Scientist: Which surface of the target does this nanobody cover?

Colleague: A largely hydrophobic patch of helices, loop and strand on a putative quinol monooxygenase from Solirubrobacterales. Every structure, gain, loss and tie here is computed rather than measured.

Scientist: Here are the sequences, each numbered sequentially, without an antibody numbering scheme.

Target: MTPSAQVVVTAIVNVKPEARDEALAALTTGIEGTHGEEGCIAYALHEDTNQPARFVIVEKWATQAALEAHGQADHLKAMFAVVGPLLTEPPTIVFTQPLPVGDEDKSTI

Starting nanobody: EVQLVESGGGLVQAGESLRLSCAASGSDFIVLAMGWYRQPPGKQREGVAAIEWNGKKTYAESVKGRFAISKANAKNTVYLQMNSLRPEDTAVYYCKVRTLYFTYWGQGTQVTVSS

Predicted starting complex, target first:
């Protein structure tokens, strides 16, 4: 049976620069748990090259239900308990769908 | 799935008080903000009060000094204490919860303030 349409998410997480390493450690632990979740196709941490402690996570989930389960995962809650107080602003979470333009091999992730 | 259950609405006289509550049922989840919106008769839904994960509270100008938002840390429950009610406060009041990934709305509770 075909699952629901895949969900691609971009999350921006701005952390106080002085707390970068503490946040990174907590993010790392949360991501290790996230990679074990059913339906997690990708969950990839990046850092802005011009702004230390501005993290970008690119996520790909097999179904909307998998993303919903992720939002309630204990490892995500544990991560936010550490990272939440370190944020300079609320996380930005953007749900996306591909727009199939240009070269097919280069237009999807 | 998260469900929001509002209570505390009703009919009161101008100058009286009501206390609304909204309990988010389901699993524990990461809450970024909880708040109240209202839709007066024939008007668009408007924000009333919100409380963010860091404890910051915001209020619409029309309710400042009369309404107070608070939350119970243990149960993801938000309250709206509404004092000195006016007929203009008559509306359906909606609970809104923003989690890390999603936003949820309650089904609404009617508040009617007679003159």
């Amino acid at each position: 049976m075909t699952p629901s349409a895949q969900v691609v998410v971009t999350a921006i997480v701005n952390v106080k620069p002085e707390a970068r390493d503490e946040a990174l450690a907590a993010l790392t632990t949360g991501i290790e748990g996230t990679h074990g979740e059913e339906g997690c196709i990708a969950y990839a941490l990046h850092e802005d090259t011009n702004q230390p402690a501005r993290f970008v996570i690119v996520e790909k989930w097999a179904t909307q239900a998998a993303l919903e389960a992720h939002g309630q995962a204990d490892h995500l809650k544990a991560m936010f308990a550490v990272v939440g107080p370190l944020l300079t602003e609320p996380p930005t979470i953007v749900f996306t769908q591909p727009l199939p333009v240009g070269d097919e091999d280069k237009s999807t992730i | 799935e998260v469900q929001l259950v509002e209570s505390g609405g009703g009919l009161v006289q101008a100058g009286e008080s009501l206390r609304l509550s909204c309990a988010a049922s389901g699993s524990d989840f990461i809450v970024l903000a909880m708040g109240w919106y209202r839709q007066p008769p024939g008007k668009q839904r408007e924000g009333v009060a919100a409380i963010e994960w860091n404890g910051k509270k915001t209020y619409a100008e029309s309710v400042k000094g009369r309404f107070a938002i608070s939350k119970a840390n243990a149960k993801n429950t938000v309250y709206l204490q509404m004092n000195s009610l006016r007929p203009e406060d008559t509306a359906v009041y909606y609970c809104k919860v923003r989690t890390l990934y999603f936003t949820y709305w309650g089904q609404g509770t009617q508040v009617t303030v007679s003159s």

Binder D28 in CDR1 touches target K77, and F102 in CDR3 rests on target L67 and E68. Tell me if D28E with F102L compromises binding.

Colleague: Yes, predicted binding is compromised, so the start remains our reference, the best design so far. E28 forms a salt bridge with K77, but L102 only grazes target Q64 and E68. Leucine probably covers that helix less well.

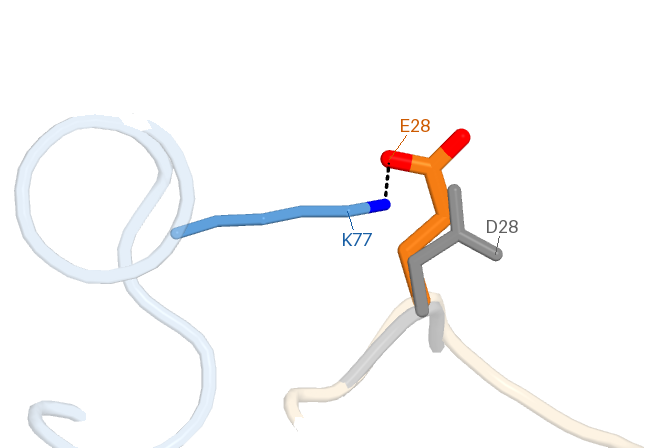
D28E beside target K77, with the old side chain gray, the new one orange and target residues blue. Only one of the repeated predictions is pictured each time, with dashes for its possible hydrogen bonds; the text counts only contacts that most of the models share.

Scientist: Binder L100 sits against target L76 and P91. Is L100P better, worse or the same as the reference?

Colleague: Far worse in the prediction, with no reliable placement. Proline may distort CDR3 while removing hydrophobic reach.

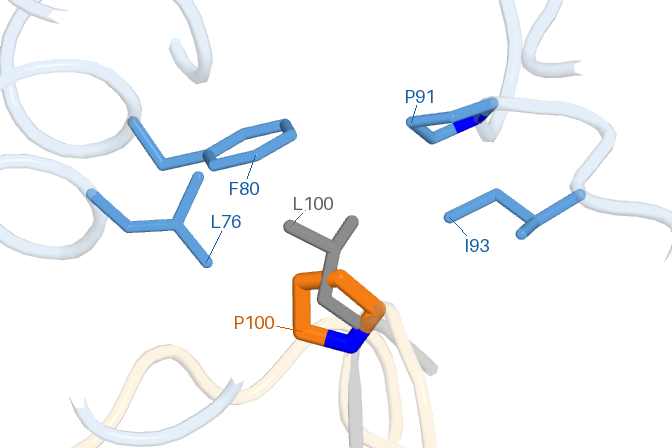
L100P with target L76, F80, P91 and I93.

Scientist: Binder Y101 hydrogen-bonds to target E59 and H70 and touches L67, G71, I93 and F95. Is the nanobody improved by Y101H?

Colleague: It appears not; predicted binding worsens. The new contacts are uncertain, but a smaller, more polar ring may suit those hydrophobic neighbors poorly.

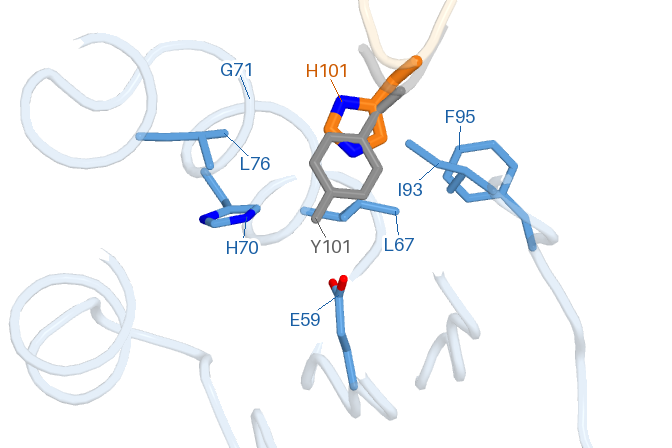
Y101H with target E59, L67, H70, I93 and F95.

Scientist: I'm worried L100G, at the contact with target L76 and P91, might wreck binding. Should I be?

Colleague: Yes, binding is predicted to worsen greatly. No dependable pose emerges. Glycine presumably leaves that patch uncovered and loosens the loop.

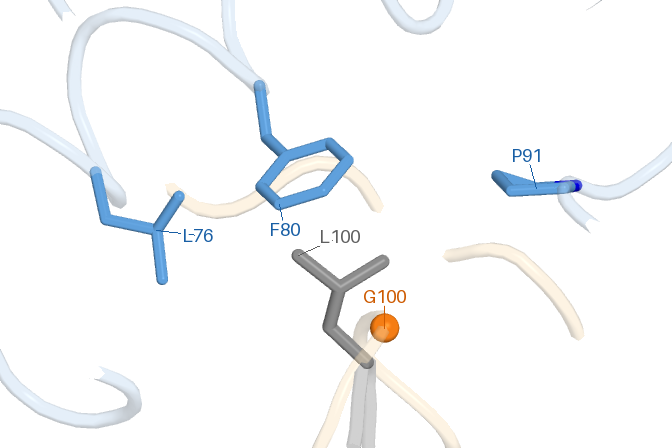
L100G with target L76, F80 and P91.

Scientist: Tell me if D28E alone, beside target K77, compromises binding.

Colleague: No, predicted binding is about the same, and the reference stays. E28 keeps the packing and backbone hydrogen bond with K77. That points to F102L as the liability in the earlier pair.

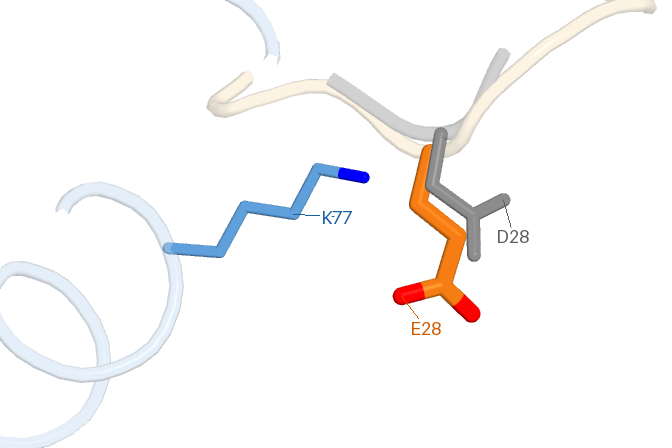
D28E with target K77.

Scientist: How does D28S with L100N compare, changing the residues against target K77, L76 and P91?

Colleague: It is predicted to be far worse, and its pose is unresolved. Polar asparagine on a hydrophobic patch is a plausible cause, though this candidate doesn't separate the edits.

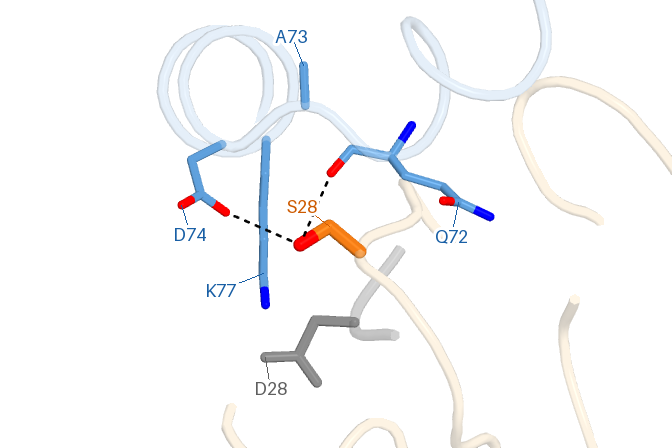
D28S with target Q72, A73, D74 and K77.

Scientist: Binder F29 brushes target G71, Q72 and K77, while E52 in CDR2 has no stable contact. Is the design improved by F29Y with E52L?

Colleague: It appears so in the prediction, and this becomes the reference. Y29 settles against Q72, L52 makes no lasting contact, and binder R98 gains a hydrogen bond to the backbone of target P91. Tyrosine may suit the polar Q72 better, but neither edit can take sole credit.

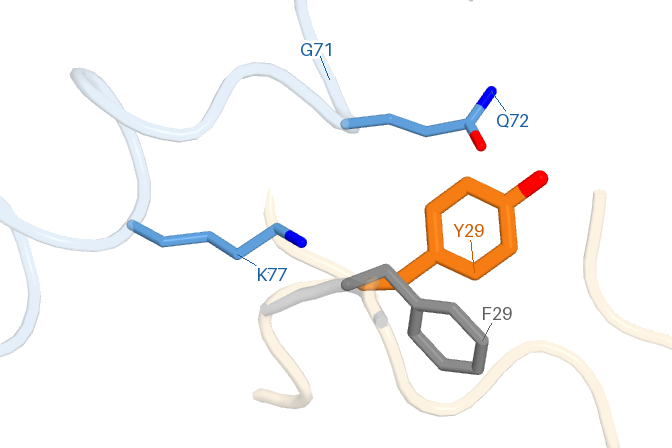
F29Y with target G71, Q72 and K77.

Scientist: Binder F102 now touches target L67, E68 and F95. Should I worry about F102G?

Colleague: Yes, binding is expected to worsen. Glycine holds none of those contacts, suggesting that the ring supplies useful packing.

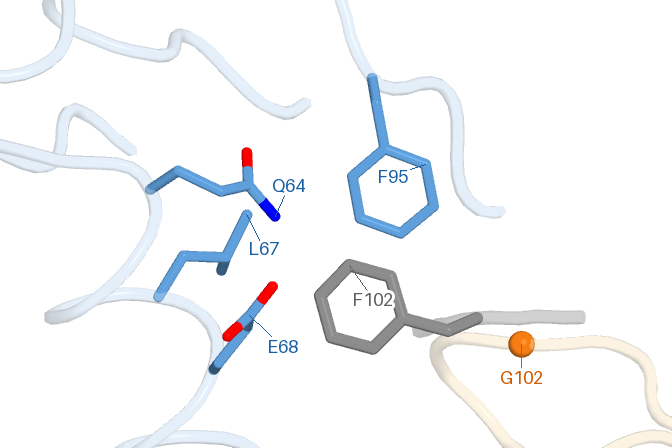
F102G with target Q64, L67, E68 and F95.

Scientist: Binder N54 in CDR2 has no consistent target partner. Tell me if N54K compromises binding.

Colleague: It doesn't; it strengthens predicted binding and joins the reference. K54 lies against target P85 and hydrogen-bonds to the backbone of P85 and L87. Lysine's length probably lets it reach carbonyls that asparagine cannot.

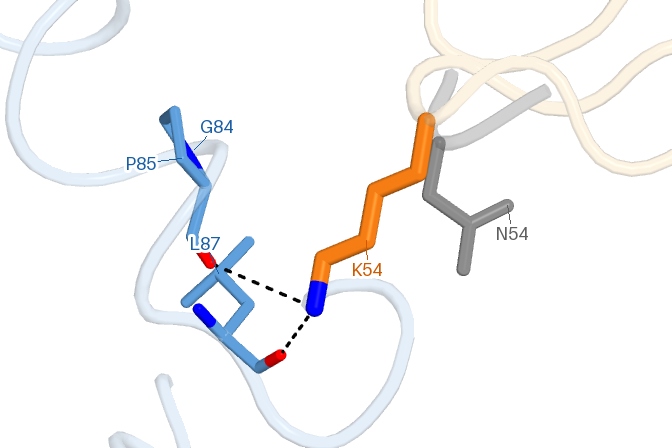
N54K with target G84, P85 and L87.

Scientist: Binder T99 has no stable contact, while F102 meets target L67, E68 and F95. Is T99A with F102G better, worse or the same?

Colleague: Worse, by prediction. A99 remains unengaged and G102 just skims F95. Binder L100 gains target I93, while binder Y29 loses target G71. Removing the ring is again the likely cost.

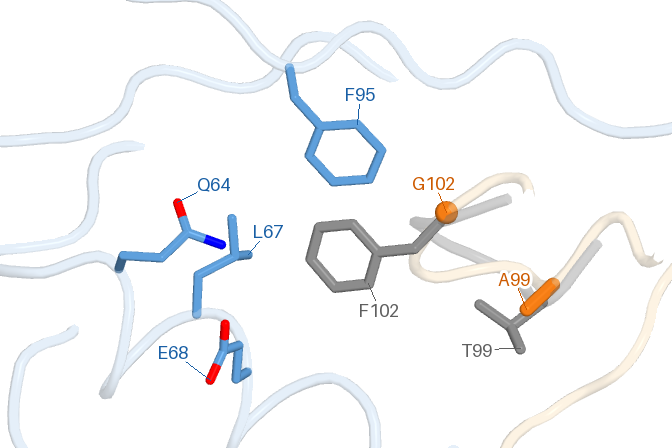
F102G and T99A with target Q64, L67, E68 and F95.

Scientist: Binder S27 hydrogen-bonds to target Q72, and D28 forms a salt bridge with target K77. Binder Y101 and F102 cover the area around target L67 and F95. Does combining S27T, D28T, Y101H and F102L improve things?

Colleague: It appears not; computed binding worsens sharply. T28 hydrogen-bonds to Q72 and K77, but T27 and L102 disengage, and H101 retains only F95. The CDR3 losses echo earlier candidates and probably contribute.

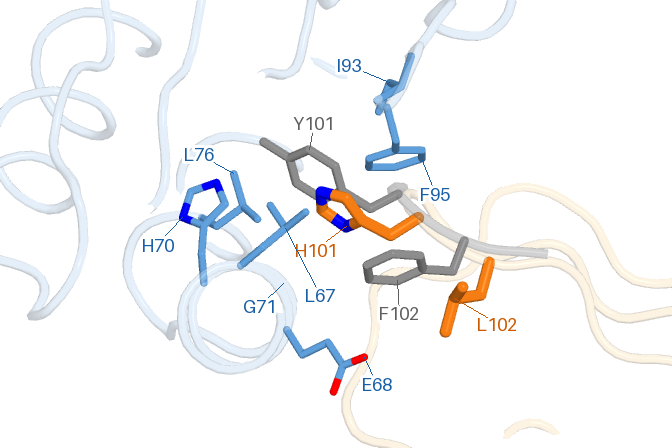
Y101H and F102L with target L67, E68, H70, I93 and F95.

Scientist: Binder V31 and K57 lack steady contacts, L100 touches target L76 and P91, and Y101 still hydrogen-bonds to target E59 and H70. Should I worry about V31I, K57T, L100I and Y101M together?

Colleague: No, they are predicted to enhance binding, and all four enter the reference. I100 meets target L76 and I93, M101 meets target L67 and F95, and I31 and T57 remain unengaged. Tyrosine's hydrogen bonds disappear, and binder F102 loses L67 and F95. Hydrophobic fit may compensate, but this candidate cannot show which edit helps.

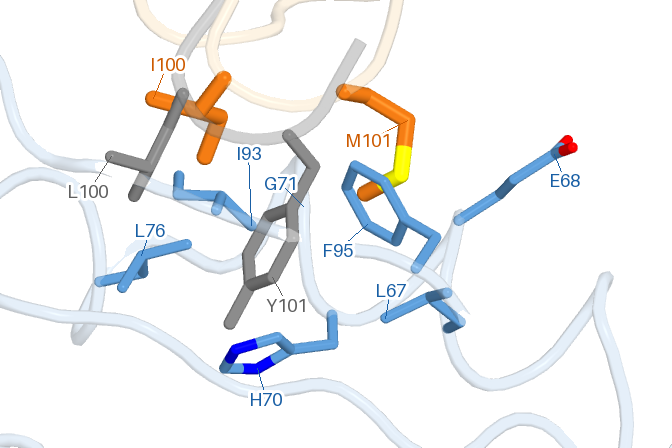
Y101M and L100I with target L67, H70, L76, I93 and F95.

Scientist: Binder Y29 lies against target G71 and Q72. Tell me if Y29H compromises binding.

Colleague: Yes, severely, according to the prediction. H29 keeps only Q72, and neighboring D28 loses its backbone hydrogen bonds to target Q72 and K77 and its packing on K77, despite gains at binder K54 and M101. The larger ring may help seat CDR1.

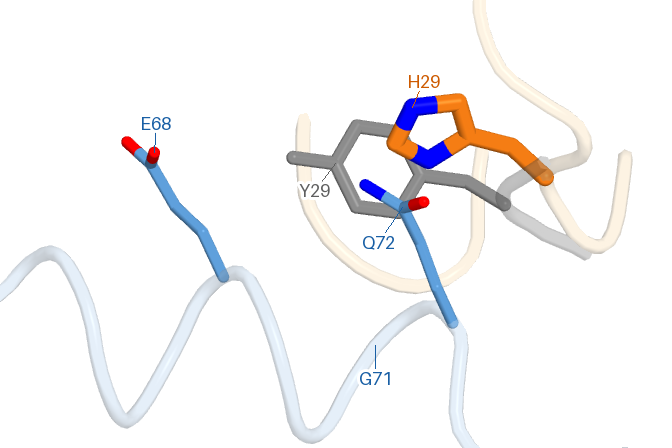
Y29H with target E68, G71 and Q72.

Scientist: Binder S27 now only grazes target Q72, with Y29 on target G71 and Q72. Is S27G with Y29F better, worse or the same?

Colleague: Far worse, as modelled. Neither new residue holds a target contact. Losing the tyrosine hydroxyl, adding glycine's flexibility, or both could unsettle CDR1.

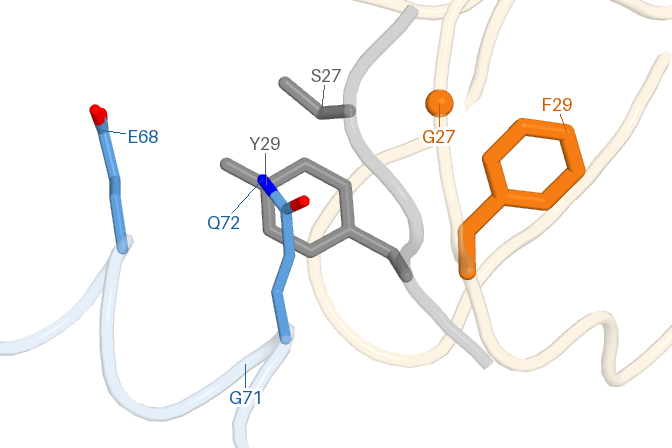
Y29F and S27G with target E68, G71 and Q72.

Scientist: Binder L52 has no persistent contact with the target. Is the nanobody improved by L52D?

Colleague: It appears so; predicted binding improves, and the reference takes D52. Aspartate has no steady target partner either, so the contacts don't explain the gain.

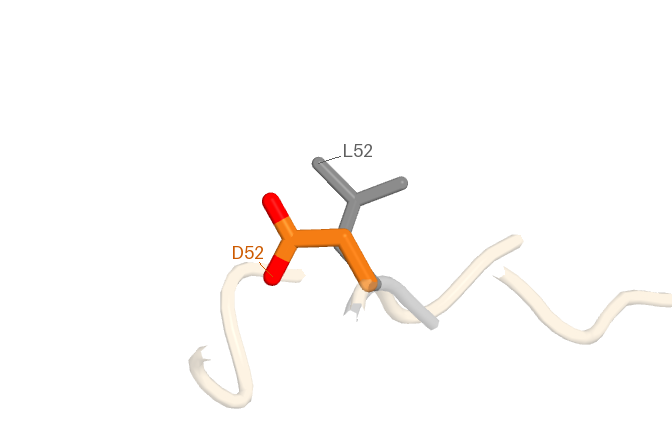
L52D, with no target residue close enough to be drawn.

Scientist: Binder I100 rests on target L76 and I93. I'm worried I100L might hurt binding. Should I be?

Colleague: Yes, binding is predicted to worsen. Leucine touches the same pair, while binder M101 gains target G71 and binder D28 loses its backbone hydrogen bond to target Q72. This isolates a preference for isoleucine, perhaps because branching near the backbone shapes the loop better.

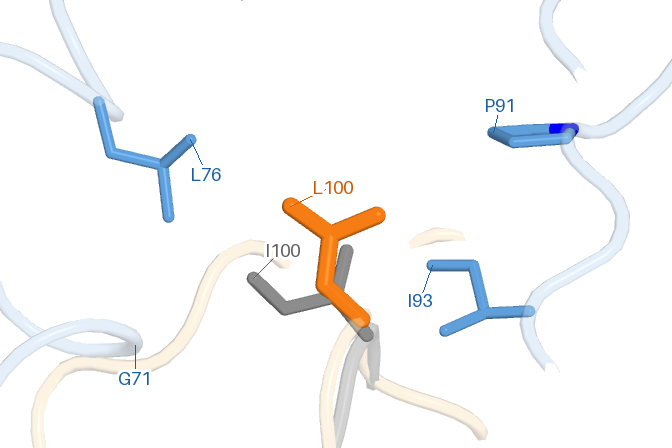
I100L with target G71, L76, P91 and I93.

Scientist: Binder Y29 touches target G71 and Q72, while K54 touches target P85 and bonds to the L87 backbone. Tell me if Y29F with K54N compromises binding.

Colleague: Yes, predicted binding falls steeply. F29 keeps both partners, but N54 merely brushes target G84 and P85, and binder D28 loses its backbone bond to Q72. Giving up lysine's reach probably matters, and the missing hydroxyl may too.

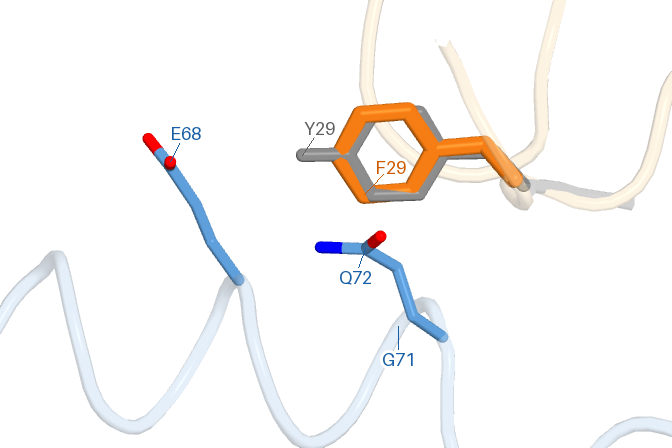
Y29F with target E68, G71 and Q72.

Scientist: Which design is best overall?

Colleague: The reference carrying F29Y, V31I, E52D, N54K, K57T, L100I and Y101M relative to the start. It is predicted to bind far better than the starting nanobody, with a confidently modelled interface.

Final nanobody: EVQLVESGGGLVQAGESLRLSCAASGSDYIILAMGWYRQPPGKQREGVAAIDWKGKTTYAESVKGRFAISKANAKNTVYLQMNSLRPEDTAVYYCKVRTIMFTYWGQGTQVTVSS

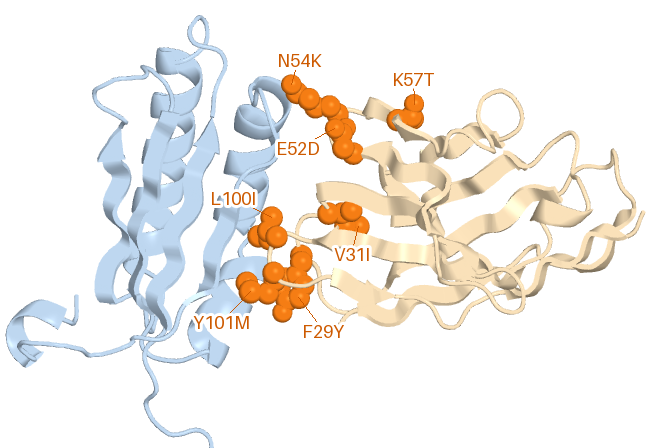
The final complex, with the target pale blue, the binder pale orange and side chains that differ from the start as orange spheres.

Scientist: What does this target want from a binder?

Colleague: The predictions favor hydrophobic coverage bordered by hydrogen bonds. Binder I30, L32 and W53 gather around target F80, though no edit tests them. In CDR3, they favor isoleucine at 100 against target L76 and I93, a sizable, largely nonpolar residue such as methionine or tyrosine at 101 against target L67 and F95, and phenylalanine at 102 beside target E68.

Around that core, they favor tyrosine at 29 against target G71 and Q72, and lysine at 54 reaching the backbone near target P85 and L87. Either acidic residue serves at 28 beside target K77, and aspartate beats leucine at 52 for unexplained reasons. They disfavor proline, glycine and probably asparagine at 100, histidine at 29 or 101, and trading the ring at 102 for leucine or glycine.